The target is the very-short-patch-repair endonuclease from Armatimonas, or possibly one domain of it.

Target sequence: MTPTEAEETLWEMLRGKRLAGLRFRRQHAYETYIFDFYCPEFRLIIEVDGGYHNSELQAEKDTERDNYLASCGFRIVRLTNSEVLHQLPLTLAKIIEATNRIVPPPGGG

Starting minibinder: MDMEELREIIEAILAVFRVVKFLIRRRGESGGNPEEIIEYLKEYIKIMLKWLRRRMRRRRRRQQ

Modelled complex:
């Protein structure tokens, strides 16, 4: 499987804990899924989507998949090739912003 | 410096402010160390400068 230009560009910025000290793995397998990039600390999935969804069936499948993964505790950031190649500063900001920590319940103990 | 180059620089600066705002808010929520935020910002800025430099080189080659 050959990574796209966008995937290689993004990996250069993520590898080696370069971005905010976050560790990423590429092509991470989970059950029947393969994630483009994965950060274990935040259970963060990054998917670089190479094109538009051309059918309601594909969009419905993507929604079902995302709902399932969210129920498993994953966070999903979906990026386009254009965002990665032409808007990289904003793309990296979006990735960093997805690393929200879980906030403890207020006052409850 | 042309207008496209200026636009890209401005967008990078705005992204920096966005990242700073987020990291400060996250620190307040998660009890993070201010020195860590500074180091994260330094690395983010290094990445941005490298990317901007590459784009200026590409644009220059097209204008030969």
């Amino acid at each position: 499987m050959t990574p796209t230009e966008a995937e290689e560009t993004l990996w250069e910025m993520l590898r080696g804990k370069r971005l905010a000290g976050l560790r990423f793995r590429r092509q991470h397998a989970y059950e029947t899924y393969i994630f483009d990039f994965y950060c274990p600390e935040f259970r963060l999935i990054i998917e670089v989507d190479g094109g538009y969804h051309n059918s309601e069936l594909q969009a419905e499948k993507d929604t079902e998949r995302d709902n399932y993964l969210a129920s498993c505790g994953f966070r999903i950031v979906r990026l386009t090739n254009s965002e990665v190649l032409h808007q990289l500063p904003l793309t990296l900001a979006k990735i960093i912003e997805a690393t929200n920590r879980i906030v403890p319940p207020p006052g409850g103990g | 410096m042309d207008m496209e180059e200026l636009r890209e620089i401005i967008e990078a600066i705005l992204a920096v402010f966005r990242v700073v705002k987020f990291l400060i808010r996250r620190r307040g929520e998660s009890g993070g160390n201010p020195e860590e935020i500074i180091e994260y910002l330094k690395e983010y800025i290094k990445i941005m400068l490298k990317w901007l430099r590459r784009r200026m080189r590409r644009r220059r080659r097209r204008q030969q």

All structures and outcomes described here come from computed predictions, and none was measured in an experiment.

## Mutant 1

What happens when the starting binder takes both R18M and F22R in its first helix?

Result: The mutant ranks far lower, and the starting design remains the running best. Binder R18 originally forms a salt bridge with target E97, while F22 lies against target I96 and E97. The mutant cannot be placed reliably on the target. Losing the charge pair or putting a charge beside I96 could be responsible, but the two effects are not separated here.

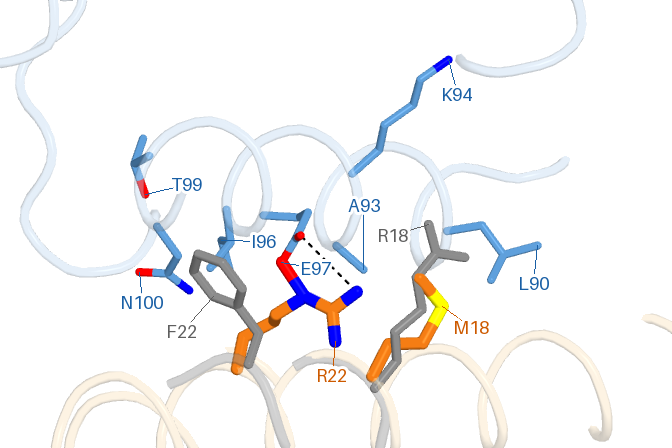
R18M and F22R near target I96 and E97, with old side chains gray, new ones orange and target residues blue. Only one of the repeated predictions is pictured each time, with dashes for its possible hydrogen bonds; the description keeps to bonds found in a majority of the models.

## Mutant 2

How does F22V, in the first helix, compare with the starting design?

Result: It is favored by the calculation and becomes the running best. Valine keeps phenylalanine's contacts with target I96 and E97 and adds N100. Nearby, binder R26 trades its hydrogen bonds with target T99 for one to the backbone of A20, and is no longer close to the positive target R101. A compact nonpolar side chain may fit better here while letting R26 escape that repulsion.

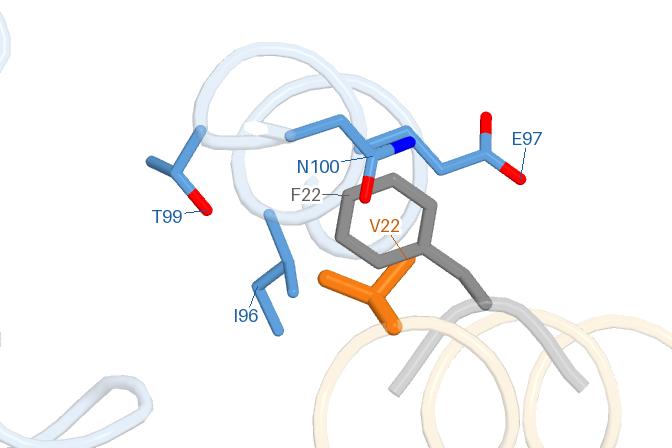
F22V with target I96, E97, T99 and N100.

## Mutant 3

What does R26K, late in the first helix, do to the design?

Result: Predicted binding is much weaker, so R26 stays. The arginine donates a hydrogen bond to the backbone of target A20, whereas the lysine mutant has no dependable docked structure. Both residues are positive, which suggests that arginine's reach or its broad hydrogen-bonding tip matters more than charge alone.

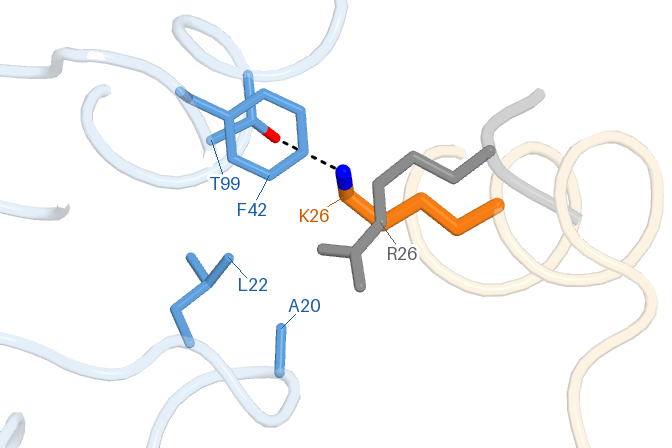
R26K with target A20, L22 and T99.

## Mutant 4

How do R25Y in the first helix and E43L in the second fare together?

Result: The pair is strongly disfavored by the calculation and is dropped. In the running best, binder R25 only grazes target N100, while binder E43 rests against target R18 and forms a salt bridge with it. The mutant's placement is uncertain. E43L removes the more substantial interaction, but this pairing cannot show which mutation does the damage.

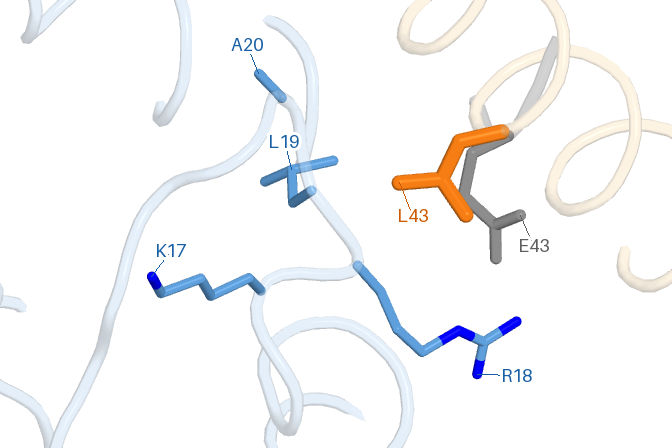
E43L laid onto the earlier design's pose, near target K17, R18, L19 and A20.

## Mutant 5

Where does the design rank with R18Q in the first helix and E29P in the following loop?

Result: It ranks far lower, and neither mutation is kept. Binder R18 makes a salt bridge with target E97, and binder E29 brushes target R101 and I102. No trustworthy complex emerges for the mutant. Glutamine cannot supply the charge pair, and proline restricts the loop's backbone, so either might contribute.

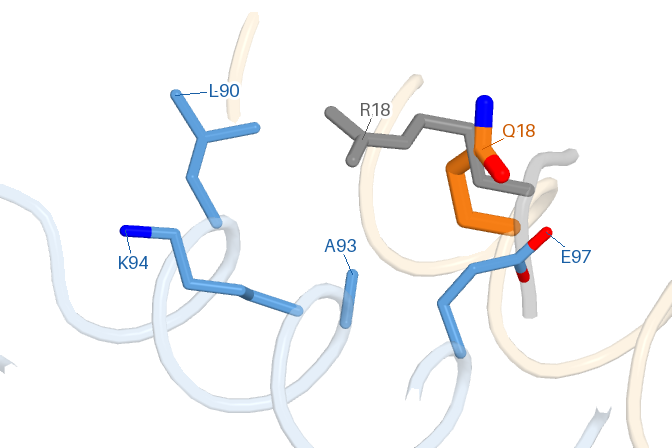
R18Q with target L90, A93, K94 and E97.

## Mutant 6

What follows from reversing a charge in the first helix with R26E?

Result: The mutant is far inferior by the score and is discarded. Glutamate lies against target N100 but cannot replace arginine's hydrogen bond to the A20 backbone. Farther away, binder E43 loses its salt bridge with target R18, and binder R55 loses its hydrogen bond to target H86. Together with R26K, this suggests that arginine here helps seat the whole binder.

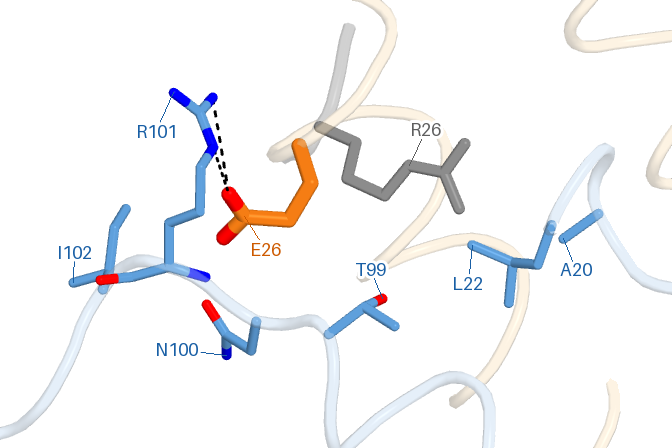
R26E with target A20, T99, N100 and R101.

## Mutant 7

How does the first helix respond to V22P?

Result: The calculation strongly disfavors it, and V22 is retained. Valine touches target I96, E97 and N100, but the proline mutant cannot be docked with any certainty. Although small and nonpolar, proline lacks the backbone NH needed for helical hydrogen bonding, so it probably distorts this part of the helix.

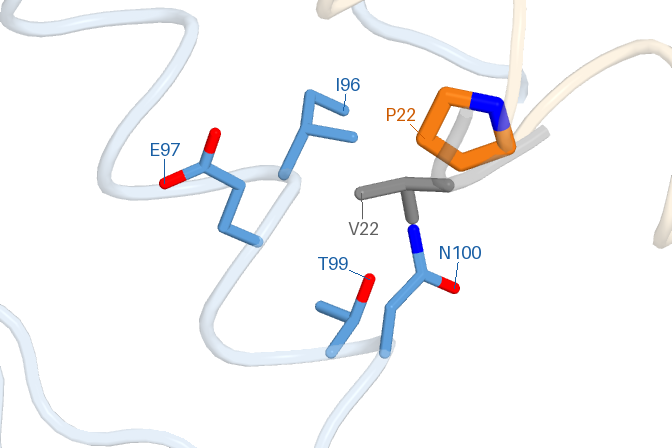
V22P with target I96, E97, T99 and N100.

## Mutant 8

What is the effect of E43W, in the second helix?

Result: Predicted binding becomes much weaker, leaving the running best unchanged. Binder E43 pairs with the positive side chain of target R18, and with tryptophan no reliable binding arrangement is found. A bulky, uncharged ring may be a poor substitute at this polar spot.

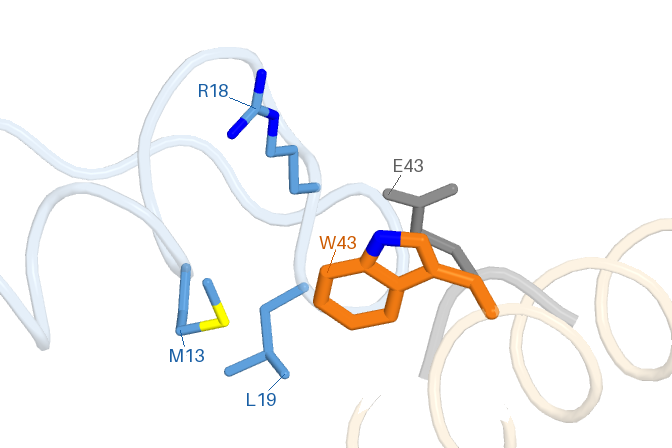
E43W with target M13, R18 and L19.

## Mutant 9

How does V22W score against the running best?

Result: It is far inferior by the score, so valine stays. Valine's contacts with target I96, E97 and N100 give way to an uncertain placement. Phenylalanine fits here in the starting design, though less favorably than valine, so the still larger tryptophan probably exceeds the available room.

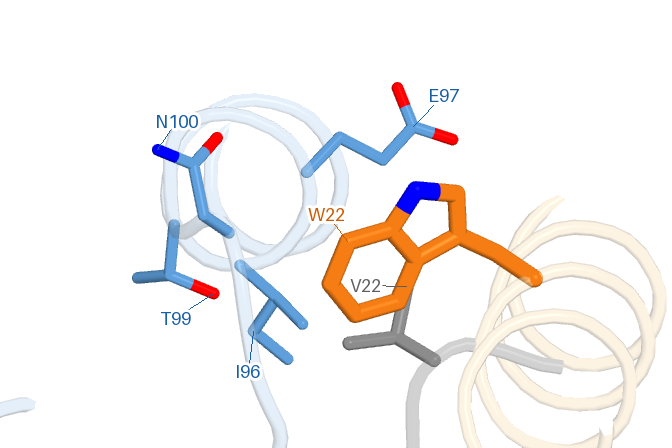
V22W with target I96, E97, T99 and N100.

## Mutant 10

What does E43L do on its own?

Result: It ranks far lower and is not kept. The leucine cannot form glutamate's salt bridge with target R18, and again the complex is poorly defined. E43L is therefore enough to produce a drop like that of mutant 4, leaving the effect of R25Y unknown. Both nonpolar replacements tried at position 43 fare badly, hinting that polarity matters here.

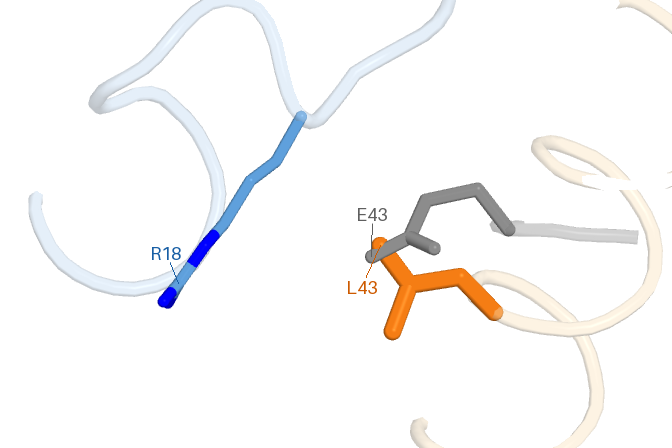
E43L with target R18.

## Mutant 11

How does R55M, farther along the second helix, affect the ranking?

Result: The mutant ranks lower, and R55 is retained. Arginine hydrogen-bonds to target H86 and the backbone of L85, while methionine makes no lasting contact with the target. Binder Y44 gains contact with target P89, but binder E43 no longer rests against target R18. The likely cost is the loss of a polar anchor, since methionine's side chain cannot donate hydrogen bonds.

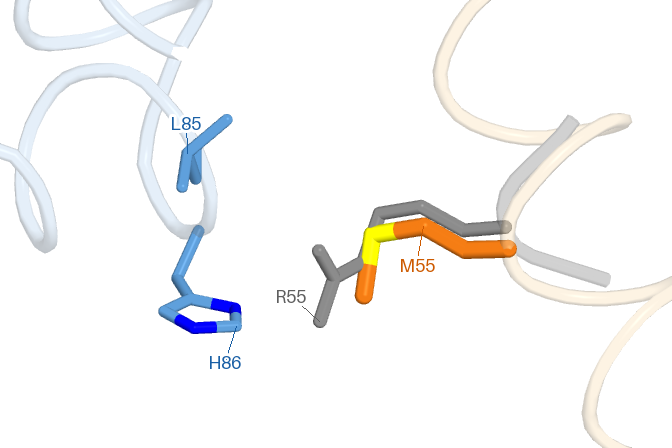
R55M with target L85 and H86.

## Mutant 12

What comes of I47R, in the middle of the second helix?

Result: Predicted binding is stronger, and this mutant becomes the running best. Like isoleucine, the arginine lies against target M13 and R18. It also brings a positive charge close to target R18, and binder E43 loses its contact and salt bridge with that residue. These contacts do not explain the gain. They do caution against attributing the E43 outcomes solely to a missing salt bridge.

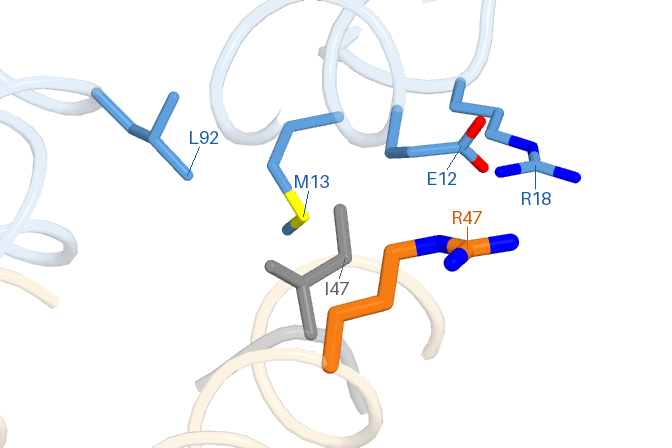
I47R with target E12, M13, R18 and L92.

## Mutant 13

How does the calculation treat A15F, in the first helix?

Result: It is strongly disfavored, and A15 stays. Alanine sits against target P89, and the phenylalanine mutant has no credible docked position. The binder's helix probably approaches the target too closely here to leave space for a ring.

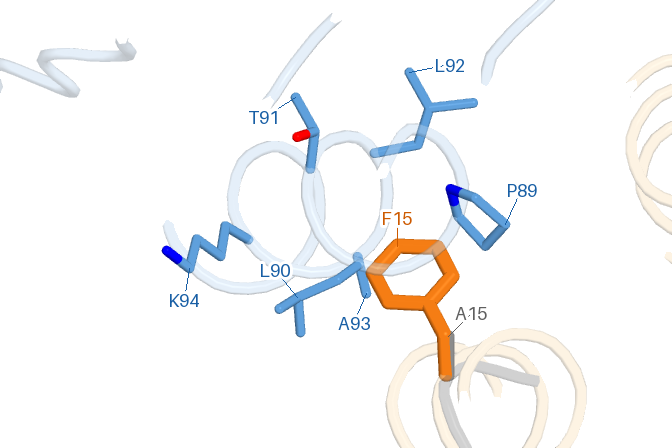
A15F laid onto the earlier design's pose, near target P89, L90, L92 and A93.

## Mutant 14

What is the combined effect of R27L, late in the first helix, and Y44F, in the second?

Result: The mutant is superior by the score, and both mutations join the running best. Position 27 has no persistent target contact before or after. Y44 hydrogen-bonds to the backbone of target P89 and touches L92, whereas F44 gives up that bond and nestles among L19, L92 and I96. Binder E11 and A15 also gain contact with target L90, and binder R18 with target A93. Removing the hydroxyl plausibly suits this hydrophobic patch, but neither mutation is tested alone, so R27L may contribute too.

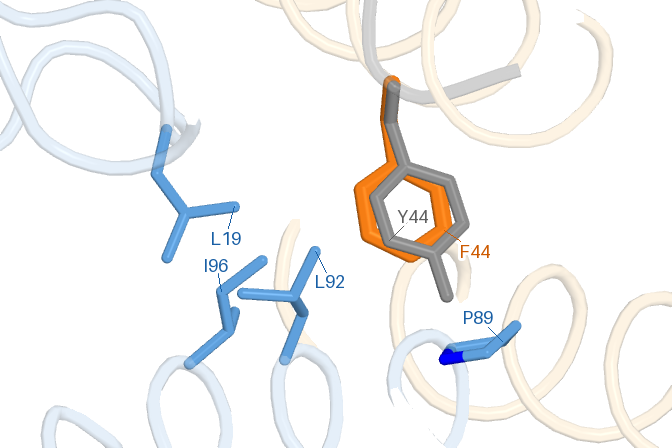
Y44F with target L19, P89, L92 and I96.

## Mutant 15

Where does Y40Q, in the second helix, place the design?

Result: It ranks about level with the running best and is not carried forward. Tyrosine covers target A20 and G21, while glutamine touches only A20. Binder R26 gains a hydrogen bond to target T99, which may offset the reduced contact. An aromatic ring appears dispensable at position 40.

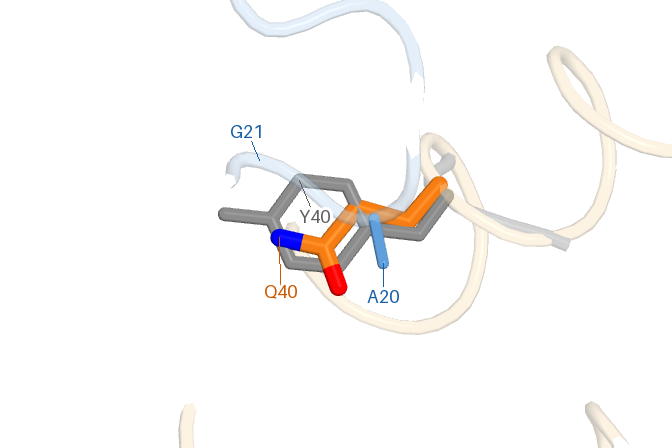
Y40Q with target A20 and G21.

## Mutant 16

What happens with R47K, in the second helix?

Result: Predicted binding is far weaker, so R47 remains. Arginine lies firmly against target M13 and R18, but lysine only skims them, and binder M48 loses contact with target L92. Isoleucine also maintains contact with M13 and R18, so the position seems to need close packing more than positive charge. Arginine's flat tip may supply a surface that lysine lacks.

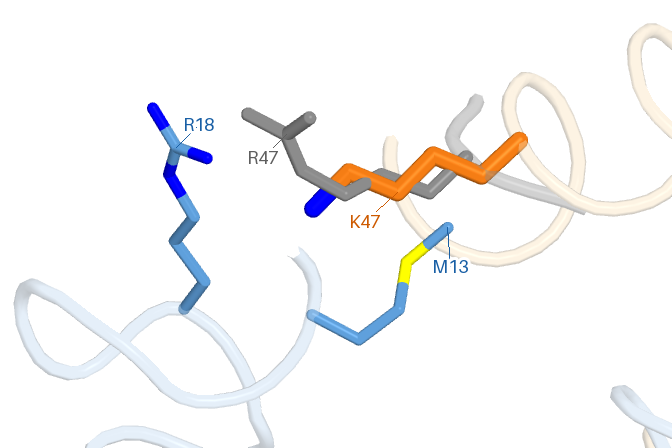
R47K with target M13 and R18.

## Mutant 17

How do V22K and R26I fare together in the first helix?

Result: The mutant ranks far lower, and both mutations are dropped. The binder shifts on the target. K22 touches target E97 and hydrogen-bonds to the backbones of E97 and T99, but lacks valine's contact with I96. I26 scarcely reaches target N100 and cannot make arginine's bond to the A20 backbone.

Binder E11 gains a hydrogen bond to target Q87, binder L23 meets target I102, and binder Y40 exchanges target G21 for I96. These new contacts apparently fail to compensate for the losses.

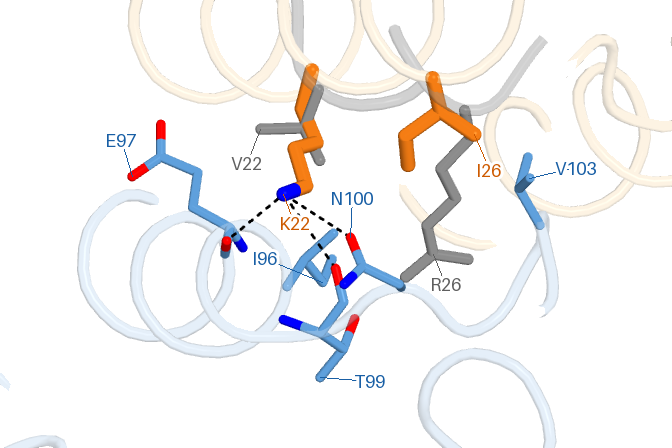
V22K and R26I, with the old binder laid onto the new pose, near target I96, E97, T99 and N100.

## Mutant 18

What does V22K do alone?

Result: It is inferior by the score, and V22 is kept. Lysine forms a salt bridge with target E97 and touches A93, but leaves I96 as the binder shifts. Binder V16 gains contact with target P89, and binder L23 with target A20 and I96. Meanwhile, binder E11, A12 and R18 lose their respective contacts with target L90, P89 and A93.

The new salt bridge seems not to repay the disturbed packing. The drop is smaller than in mutant 17, suggesting that R26I adds a cost of its own there.

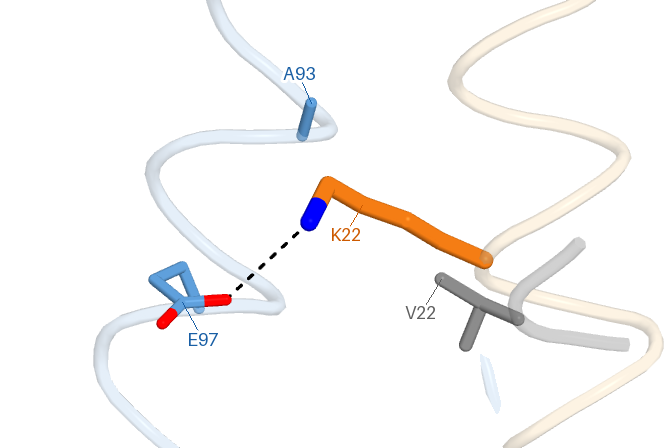
V22K, with the old binder laid onto the new pose, near target A93 and E97.

## What the predictions favor

The best design overall is mutant 14, carrying F22V, R27L, Y44F and I47R. It ranks far higher than the starting design, and its interface is predicted with confidence.

Final sequence: MDMEELREIIEAILAVFRVVKVLIRRLGESGGNPEEIIEYLKEFIKRMLKWLRRRMRRRRRRQQ

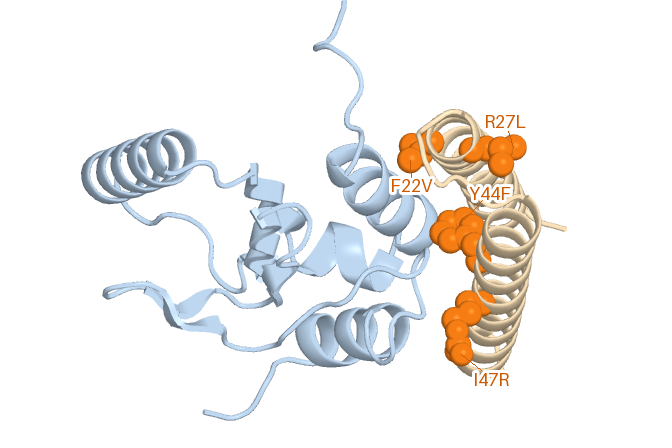
The final complex, with the target pale blue, the binder pale orange and side chains that differ from the start shown as orange spheres.

The predictions favor close, largely nonpolar packing along the target helix that runs from P89 to E97. On the binder's first helix, A12 and A15 meet target P89, V19 meets A93 and I96, and V22 meets I96 and E97. Small side chains suit positions 15 and 22. On the second helix, F44, M48 and W51 cover a patch that includes target L19, L88, P89, L92 and I96. The evidence for F44 is shared with R27L, and binder A12, V19, M48 and W51 are supported by their contacts alone.

Around this core, the calculation prefers arginine at binder position 26 for the target's A20 backbone, at 47 for packing against target M13 and R18, and at 55 for hydrogen bonds to target L85 and H86. Binder R18 pairs with target E97, although it is only ever replaced alongside another mutation. Glutamate is preferred at binder position 43 even though its salt bridge is absent from the final design, while position 40 accepts tyrosine or glutamine.

The changes to avoid, by these predictions, are a large ring at binder position 15, tryptophan, proline or lysine at 22, leucine or tryptophan at 43, and the loss of arginine at 26 or 55. Even lysine, with the same charge, is a poor stand-in for arginine at 26 and 47.